A tryptophan sits on a helix of a bacterial YCII-related domain-containing protein, the target for this antibody Fv. All effects on binding here are predictions, made by evaluating interfaces that are themselves computed rather than measured.

Target sequence: MSDQTLFLAVFLGGKDNPRMKAWMALPEAERRAKEKEGIAAWHAWVERHKAQIVEMGGPLGKTKSISERGIVDTTNLLTGFTVLRAESAEAAAKLFENHPHFALFPGESVEVMPVLAIPGA

Starting antibody: VH: EVHLVESGGGLVQPGRSLRLSCAASGFTFWISYMHWVRQAPGKGLEWVSDILWYLDSTGYADSVKGRFTVSRDNAKNSLYLQMNSLRGEDTAIYYCAKESVLDVSSGYFGIDVWGQGTTVTVSS VL: DIQMTQSPILLSASVGDRVTITCRASQSIGKYLNWYQQRTNGSPRLLIYAASKLQSGVPSRFSGSGSGTDFTLTINSLQPDDEADYYCQQQVGDQLGTFGAGTRLEIK

This is the structural model for those sequences.
């Protein structure tokens, strides 16, 4: 509640992920049925935890890398994010147990980290 | 409130292309399951395409496979339908539609938000 | 593919009547069936989902029943604004968006 920390959750998954390759190889009818199941489970997860969700987030698109060498296209494992409040890192992580991202969809994992206070603020 | 507004319809010759847009407001767009549904003059409803947020996974009716492409832009809360190689039988009102999980515990879905439609006429 | 057959194609009735529209699926779809209303020059509107569950904002004179292959939409105490086309839609995962051909309800 008022004594809770903000956490960033990132949904991880890569194109070389064996689970993703198996998913893409599914017959279309089977994949569509699994997608409907995943959609329902994801909405159930959101409804169950809506009091903790601060920012719904969204899927992440193509990545630009900006460095001393300029701007280039790149890839990474980040596929989406959400922001939530929890009492601790362990409490935040428990919200994602059996999350549809990896339990029903071919995602790899969810990583959760606290948003730290700005030093000197 | 919740709104879907289609645009981009018009009169086009067979073989040409047209791009439909749908502007969404009043709901969390990125997690929504979106559809295009069409209705030929004097005919019933025909599902055309869908797209969901996970991997932008898409589906198409056999009548449009290879010719139509659905896409979405979550930053603009917009759904698109690119229609190539248009034929006379593609003449219809095209509806943008949002499908919702109406019973999360049992997994029941329904298309509960519909736009006003945009008319596509394919004629020589 | 799952075929959805609606009957009747055309129905004519008077205000106050009880009317029934049927929908048959070519194979079992459990309770994964929705009903939509479309008034002349209007967009479709969801009435019933999961065969029998009333959508929010829909008058209680509308009801749905059935499971498996045979489904009905019932309108009790028909009102003038109920003049419309009615469509069933199956919701089995791999055949999204399959609609029946529609039933036109005319008010005498």
């Amino acid at each position: 509640m008022s004594d809770q920390t903000l956490f960033l959750a990132v949904f991880l998954g890569g194109k070389d992920n064996p689970r993703m390759k198996a998913w893409m190889a599914l017959p279309e009818a089977e994949r569509r049925a699994k997608e409907k199941e995943g959609i329902a489970a994801w909405h159930a997860w959101v409804e169950r935890h809506k009091a903790q969700i601060v920012e719904m987030g969204g899927p992440l698109g193509k990545t630009k890398s900006i460095s001393e060498r300029g701007i280039v296209d790149t890839t990474n494992l980040l596929t989406g994010f959400t922001v939530l409040r929890a009492e601790s890192a362990e409490a935040a992580a428990k919200l994602f147990e059996n999350h549809p991202h990896f339990a029903l969809f071919p995602g790899e994992s969810v990583e959760v980290m606290p948003v730290l206070a700005i030093p000197g603020a | 409130e919740v709104h879907l507004v289609e645009s981009g319809g018009g009169l086009v010759q067979p073989g040409r292309s047209l791009r439909l847009s749908c502007a969404a407001s009043g709901f969390t767009f990125w997690i929504s399951y979106m559809h295009w549904v069409r209705q030929a003059p004097g005919k019933g409803l025909e599902w055309v395409s869908d797209i969901l947020w996970y991997l932008d996974s898409t589906g198409y009716a056999d009548s449009v496979k290879g010719r139509f492409t659905v896409s979405r832009d979550n930053a603009k809360n917009s759904l698109y339908l690119q229609m190539n190689s248009l034929r006379g039988e593609d003449t219809a009102i095209y509806y943008c539609a949002k499908e919702s999980v109406l019973d999360v515990s049992s997994g029941y879905f329904g298309i509960d938000v519909w736009g006003q439609g945009t008319t596509v006429t394919v004629s020589s | 593919d799952i075929q959805m057959t609606q009957s009747p194609i055309l129905l004519s009735a008077s205000v106050g009547d009880r009317v029934t529209i049927t929908c048959r699926a070519s194979q079992s779809i459990g309770k994964y069936l929705n009903w939509y209303q479309q008034r002349t020059n209007g967009s479709p509107r969801l009435l019933i989902y999961a065969a029998s569950k009333l959508q929010s904002g829909v008058p209680s004179r509308f009801s749905g029943s059935g499971s498996g292959t045979d489904f009905t939409l019932t309108i009790n105490s028909l009102q003038p604004d109920d003049e419309a086309d009615y469509y069933c839609q199956q919701q089995v995962g791999d055949q999204l968006g399959t609609f029946g051909a529609g039933t036109r309800l005319e008010i005498k």

Numbering runs sequentially along each chain, without an antibody scheme. The tryptophan is target Trp42, with Ile39 and His43 nearby and the charged Arg32, Glu35 and Lys36 further back. Each variant is built on the baseline, meaning the best design so far, and compared with it.

What happens when heavy-chain Y33H in CDR-H1 is paired with heavy-chain S57Y in CDR-H2? The variant ranks worse and is dropped. Heavy-chain Tyr33 hydrogen-bonds to target Arg32 and lies against Lys36 and Ile39, whereas histidine only grazes Ile39. The new Tyr57 trades serine's hydrogen bonds to target Arg31 and Glu35 for a bond to Trp23 and packing against Trp23 and Met24. Either swap, or both, could be responsible.

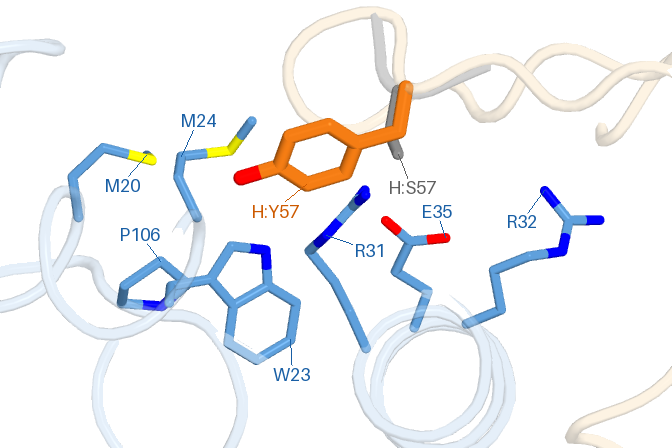
Heavy-chain S57Y, with the old side chain gray, the new one orange, and target residues including Trp23, Met24, Arg31 and Glu35 blue. These views use one predicted model apiece and draw its polar contacts as dashes; the text goes by what most predictions agree on, which may be fewer bonds.

Does light-chain L96M in CDR-L3 make a difference? Predicted affinity holds level, so leucine stays. Neither hydrophobic side chain keeps a consistent hold on the target in these models.

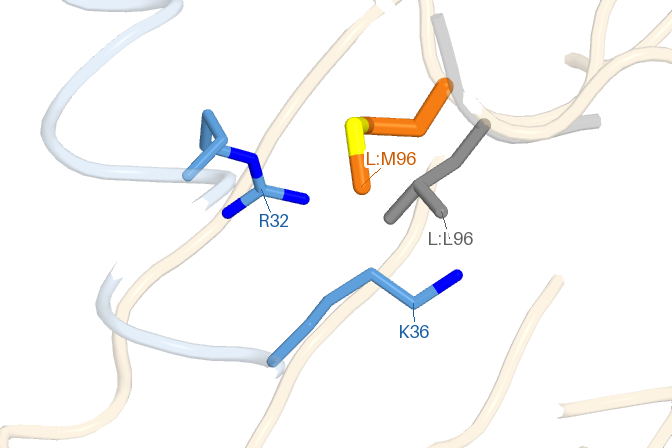
Light-chain L96M, with target Arg32 and Lys36.

What about light-chain G93P, in the same loop? Predicted affinity rises, and this variant becomes the baseline. Glycine only brushes target Arg32, Ala33 and Lys36, while proline rests against Ala33 and Lys36. Light-chain Leu96 now reaches target Arg32 too. Proline adds nonpolar surface and restricts the backbone, so it may both fill a gap and steady the loop.

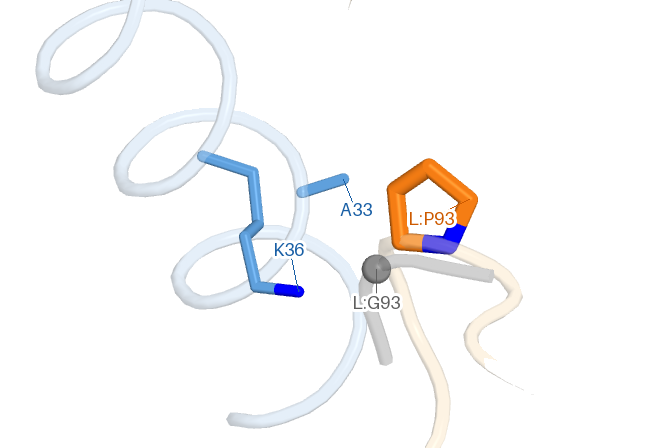
Light-chain G93P, with target Ala33 and Lys36.

How does CDR-H3 respond to the extra hydroxyl of heavy-chain F109Y? The result is a poorer predicted binder, and phenylalanine remains. Its ring lies across target Lys36, Ile39 and Ala40. Tyrosine keeps Lys36 and hydrogen-bonds to its backbone but leaves Ile39 and Ala40, while heavy-chain Tyr54 parts from target Trp42 and heavy-chain Val101 from target His43. The new bond apparently fails to repay the lost packing.

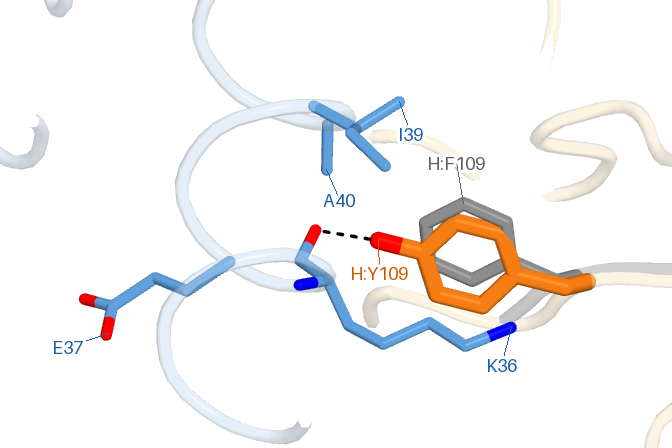
Heavy-chain F109Y, with target Lys36, Glu37, Ile39 and Ala40.

What does light-chain Q55Y do in CDR-L2? The ranking hardly moves, and the swap is not kept. Neither residue engages the target, and the accompanying loss of contact between heavy-chain Phe109 and target Ala40 carries no evident cost.

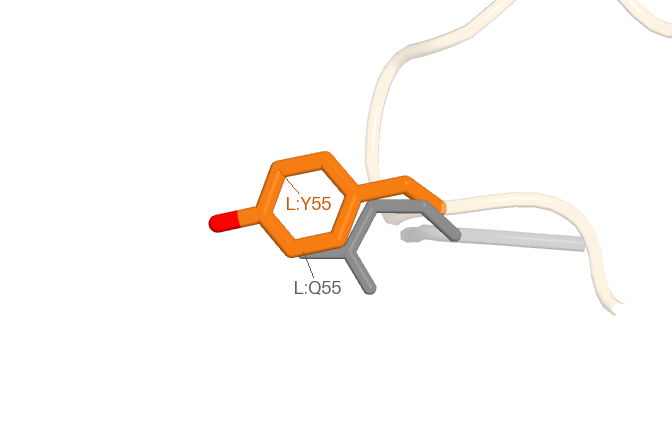
Light-chain Q55Y, with no target residue near enough to draw.

What if heavy-chain Y33A removes that CDR-H1 ring altogether? Predicted affinity is essentially unchanged, and the baseline keeps tyrosine. Alanine gives up the contacts with target Arg32, Lys36 and Ile39. Elsewhere, heavy-chain Trp53 gains target Phe105, heavy-chain Val104 gains target His43, and heavy-chain Tyr54 exchanges target Trp42 for Trp23. These shifts may compensate, or the ring may contribute less than its contacts suggest.

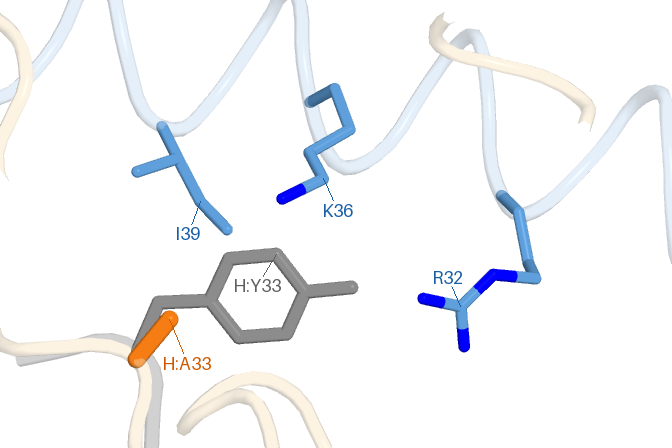
Heavy-chain Y33A, with target Arg32, Lys36 and Ile39.

How does light-chain L96P fare in CDR-L3? It ranks better and joins Pro93 in the baseline. Leucine and proline both lean on target Arg32, so the local contacts do not explain the gain. Further away, heavy-chain Phe29 and Trp30 settle against target Trp42, while their loop loses hydrogen bonds to target Gly57 and His43. A stiffer CDR-L3 might alter how the whole antibody sits, which flexible methionine would be less likely to do.

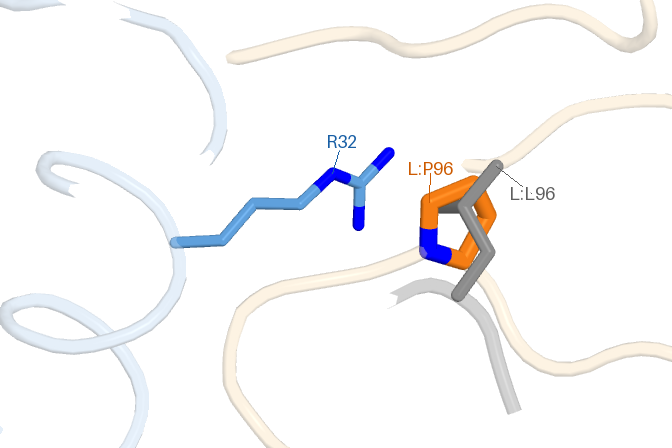
Light-chain L96P, with target Arg32.

What follows from heavy-chain W30H in CDR-H1? Predicted affinity falls sharply, so tryptophan is retained. Its broad ring system covers target Trp42 and the loop from Met56 through Gly57 and Gly58 to Pro59. Histidine hydrogen-bonds to the Gly57 backbone but covers only Gly58, and heavy-chain Phe29 and Ile31 also lose target Trp42. Glycines leave backbone exposed for a large ring to lie on, and histidine is probably too small and polar for the job.

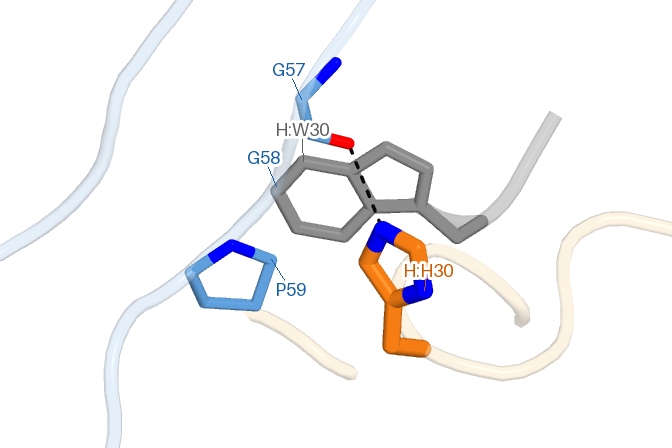
Heavy-chain W30H, with the old binder overlaid on the new pose beside target Gly57, Gly58 and Pro59.

Does adding a side chain in CDR-H2, through heavy-chain G59Y, change the picture? The variant ranks level with the baseline and is set aside. Glycine scarcely reaches target Glu28 and Arg32, whereas tyrosine lies against both and Glu35, and hydrogen-bonds to Arg31 and Glu35. Meanwhile CDR-H1 reverts toward its earlier contacts. Bonds to exposed charged residues replace bonds to water, which may be why a busier interface yields no gain.

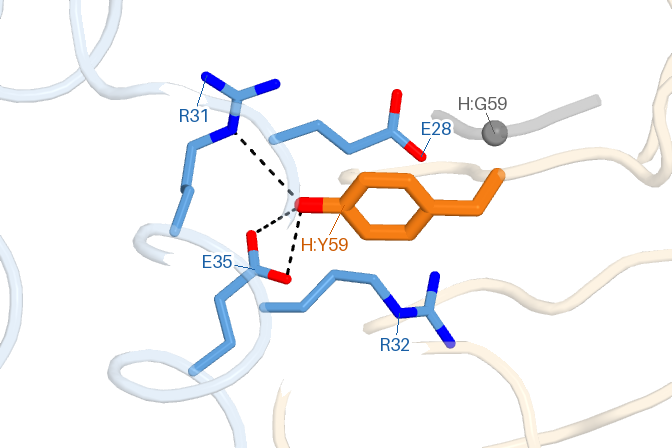
Heavy-chain G59Y, with target Glu28, Arg31, Arg32 and Glu35.

What comes of combining heavy-chain W30F and G59N? This is a comparable predicted binder, and neither swap is carried forward. Heavy-chain Phe30 keeps target Trp42 and Gly57 through Pro59, missing only Met56, while heavy-chain Asn59 touches target Glu28 and hydrogen-bonds to Arg31. A nonpolar ring seems to replace tryptophan more readily than histidine does, though the paired swap could hide a cost.

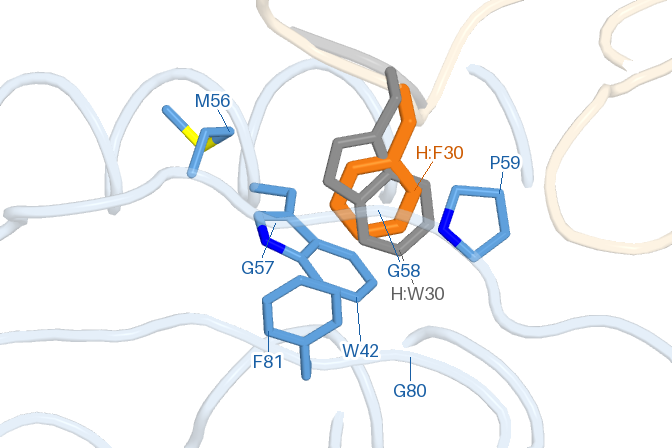
Heavy-chain W30F, with target residues including Trp42 and Met56 through Pro59.

And heavy-chain F29M in CDR-H1 together with heavy-chain G59D? Predicted affinity stays about where it is, as does the baseline. Methionine abandons phenylalanine's contacts with target Trp42, His43, Val46 and Met56. Aspartate forms salt bridges with target Arg31 and Arg32 but also sits near the negative Glu28 and Glu35. Attraction and repulsion may cancel on this mixed surface, or the swaps may offset each other.

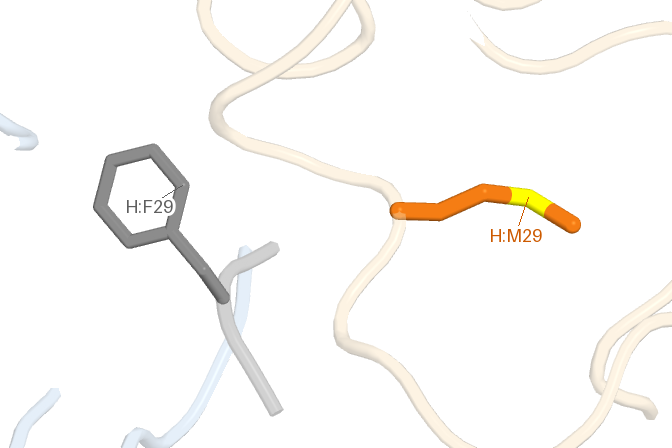
Heavy-chain F29M, with the old binder overlaid on the new pose and no target residue near enough to draw.

What is the effect of removing a CDR-L3 charge with light-chain D94S? The variant ranks much like the baseline, which keeps aspartate. Both side chains touch target Ala29, suggesting that this contact needs no charge. CDR-H1 again slips toward its earlier arrangement without a clear effect.

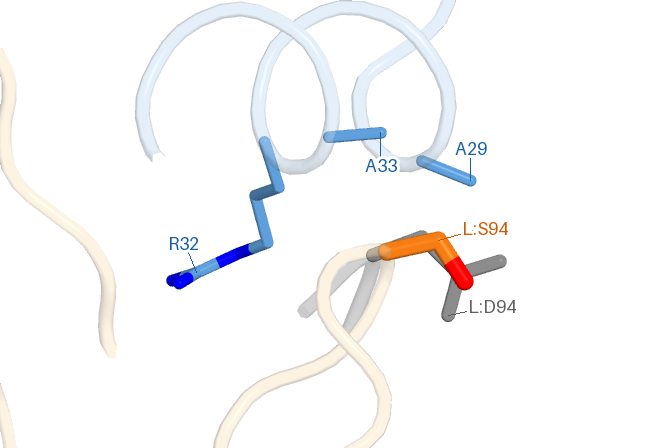
Light-chain D94S, with target Ala29, Arg32 and Ala33.

Where do heavy-chain Y33W in CDR-H1 and heavy-chain L55P in CDR-H2 lead? The variant is expected to be a weaker binder and is discarded. Tryptophan covers target Glu35, Lys36 and Ile39 as tyrosine does, but lacks the hydrogen bond that tyrosine makes to Glu35 in this baseline. Proline loses leucine's hydrophobic contacts with target Trp23 and Phe105. Since heavy-chain position 33 tolerates alanine, proline is a plausible cause, but tryptophan's bulk cannot be excluded.

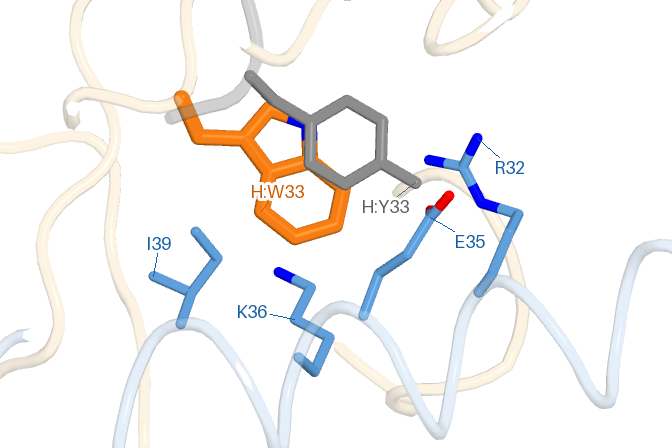
Heavy-chain Y33W, with target Arg32, Glu35, Lys36 and Ile39.

How do heavy-chain I31F in CDR-H1 and heavy-chain L52N in CDR-H2 perform together? They give a better predicted binder, and both are kept. Isoleucine touches target Trp42 and Phe105, whereas phenylalanine nestles among Trp42, His43, Val46 and Met56. Asparagine preserves leucine's contact with target Ile39 and hydrogen-bonds to Glu35. Heavy-chain Trp53 also gains target Ile39 and Trp42, while heavy-chain Phe29 and Trp30 leave Trp42, and Trp30 regains its bond to the target Gly57 backbone. A ring in a largely hydrophobic patch and an amide beside a carboxylate both make chemical sense, but neither can be credited alone.

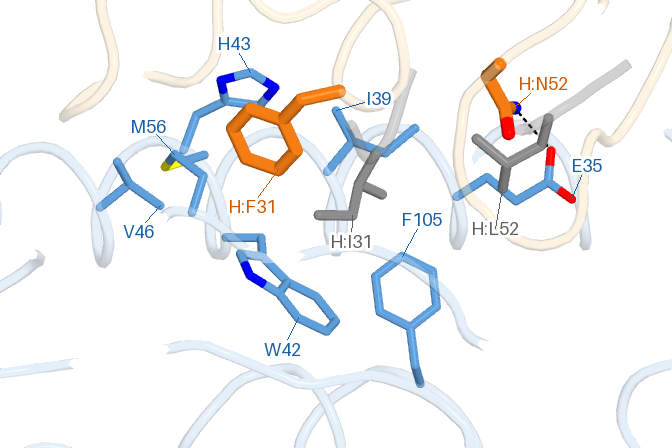
Heavy-chain I31F and L52N, with target Glu35, Ile39, Trp42, His43, Val46, Met56 and Phe105.

That variant is the best overall, carrying light-chain G93P and L96P with heavy-chain I31F and L52N. It ranks far better than the starting antibody, and its interface is predicted with confidence.

Final antibody: VH: EVHLVESGGGLVQPGRSLRLSCAASGFTFWFSYMHWVRQAPGKGLEWVSDINWYLDSTGYADSVKGRFTVSRDNAKNSLYLQMNSLRGEDTAIYYCAKESVLDVSSGYFGIDVWGQGTTVTVSS VL: DIQMTQSPILLSASVGDRVTITCRASQSIGKYLNWYQQRTNGSPRLLIYAASKLQSGVPSRFSGSGSGTDFTLTINSLQPDDEADYYCQQQVPDQPGTFGAGTRLEIK

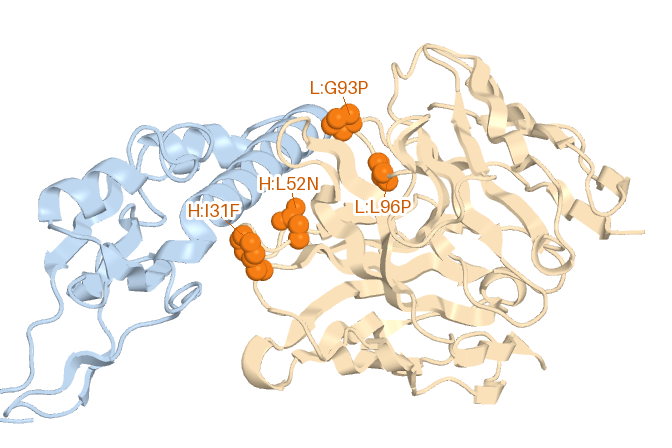
The whole final complex, with the target pale blue, the binder pale orange, and side chains that differ from the start as orange spheres.

So what does this target want from a binder? The predictions favor aromatic side chains over its hydrophobic surface. Heavy-chain position 30 needs a broad, mostly nonpolar ring on the target loop from Met56 to Pro59, and heavy-chain position 109 favors phenylalanine across target Lys36, Ile39 and Ala40. Heavy-chain Phe31 beside target Trp42 is favored in combination with heavy-chain Asn52 beside target Glu35. On the light chain, prolines at 93 and 96 each improve predicted binding, next to target Arg32, Ala33 and Lys36.

The final model also retains salt bridges from heavy-chain Asp50 to target Arg32 and from heavy-chain Glu99 to target Lys36, along with packing by heavy-chain Trp53 and Tyr54, though no swap tests these.

The predictions argue against histidine at heavy-chain position 30, a hydroxyl on heavy-chain Phe109, and the heavy-chain pairs Y33H with S57Y and Y33W with L55P. Extra polar contacts from heavy-chain position 59 bring no apparent benefit, and a new hydrogen bond looks like a poor trade when it costs nonpolar packing.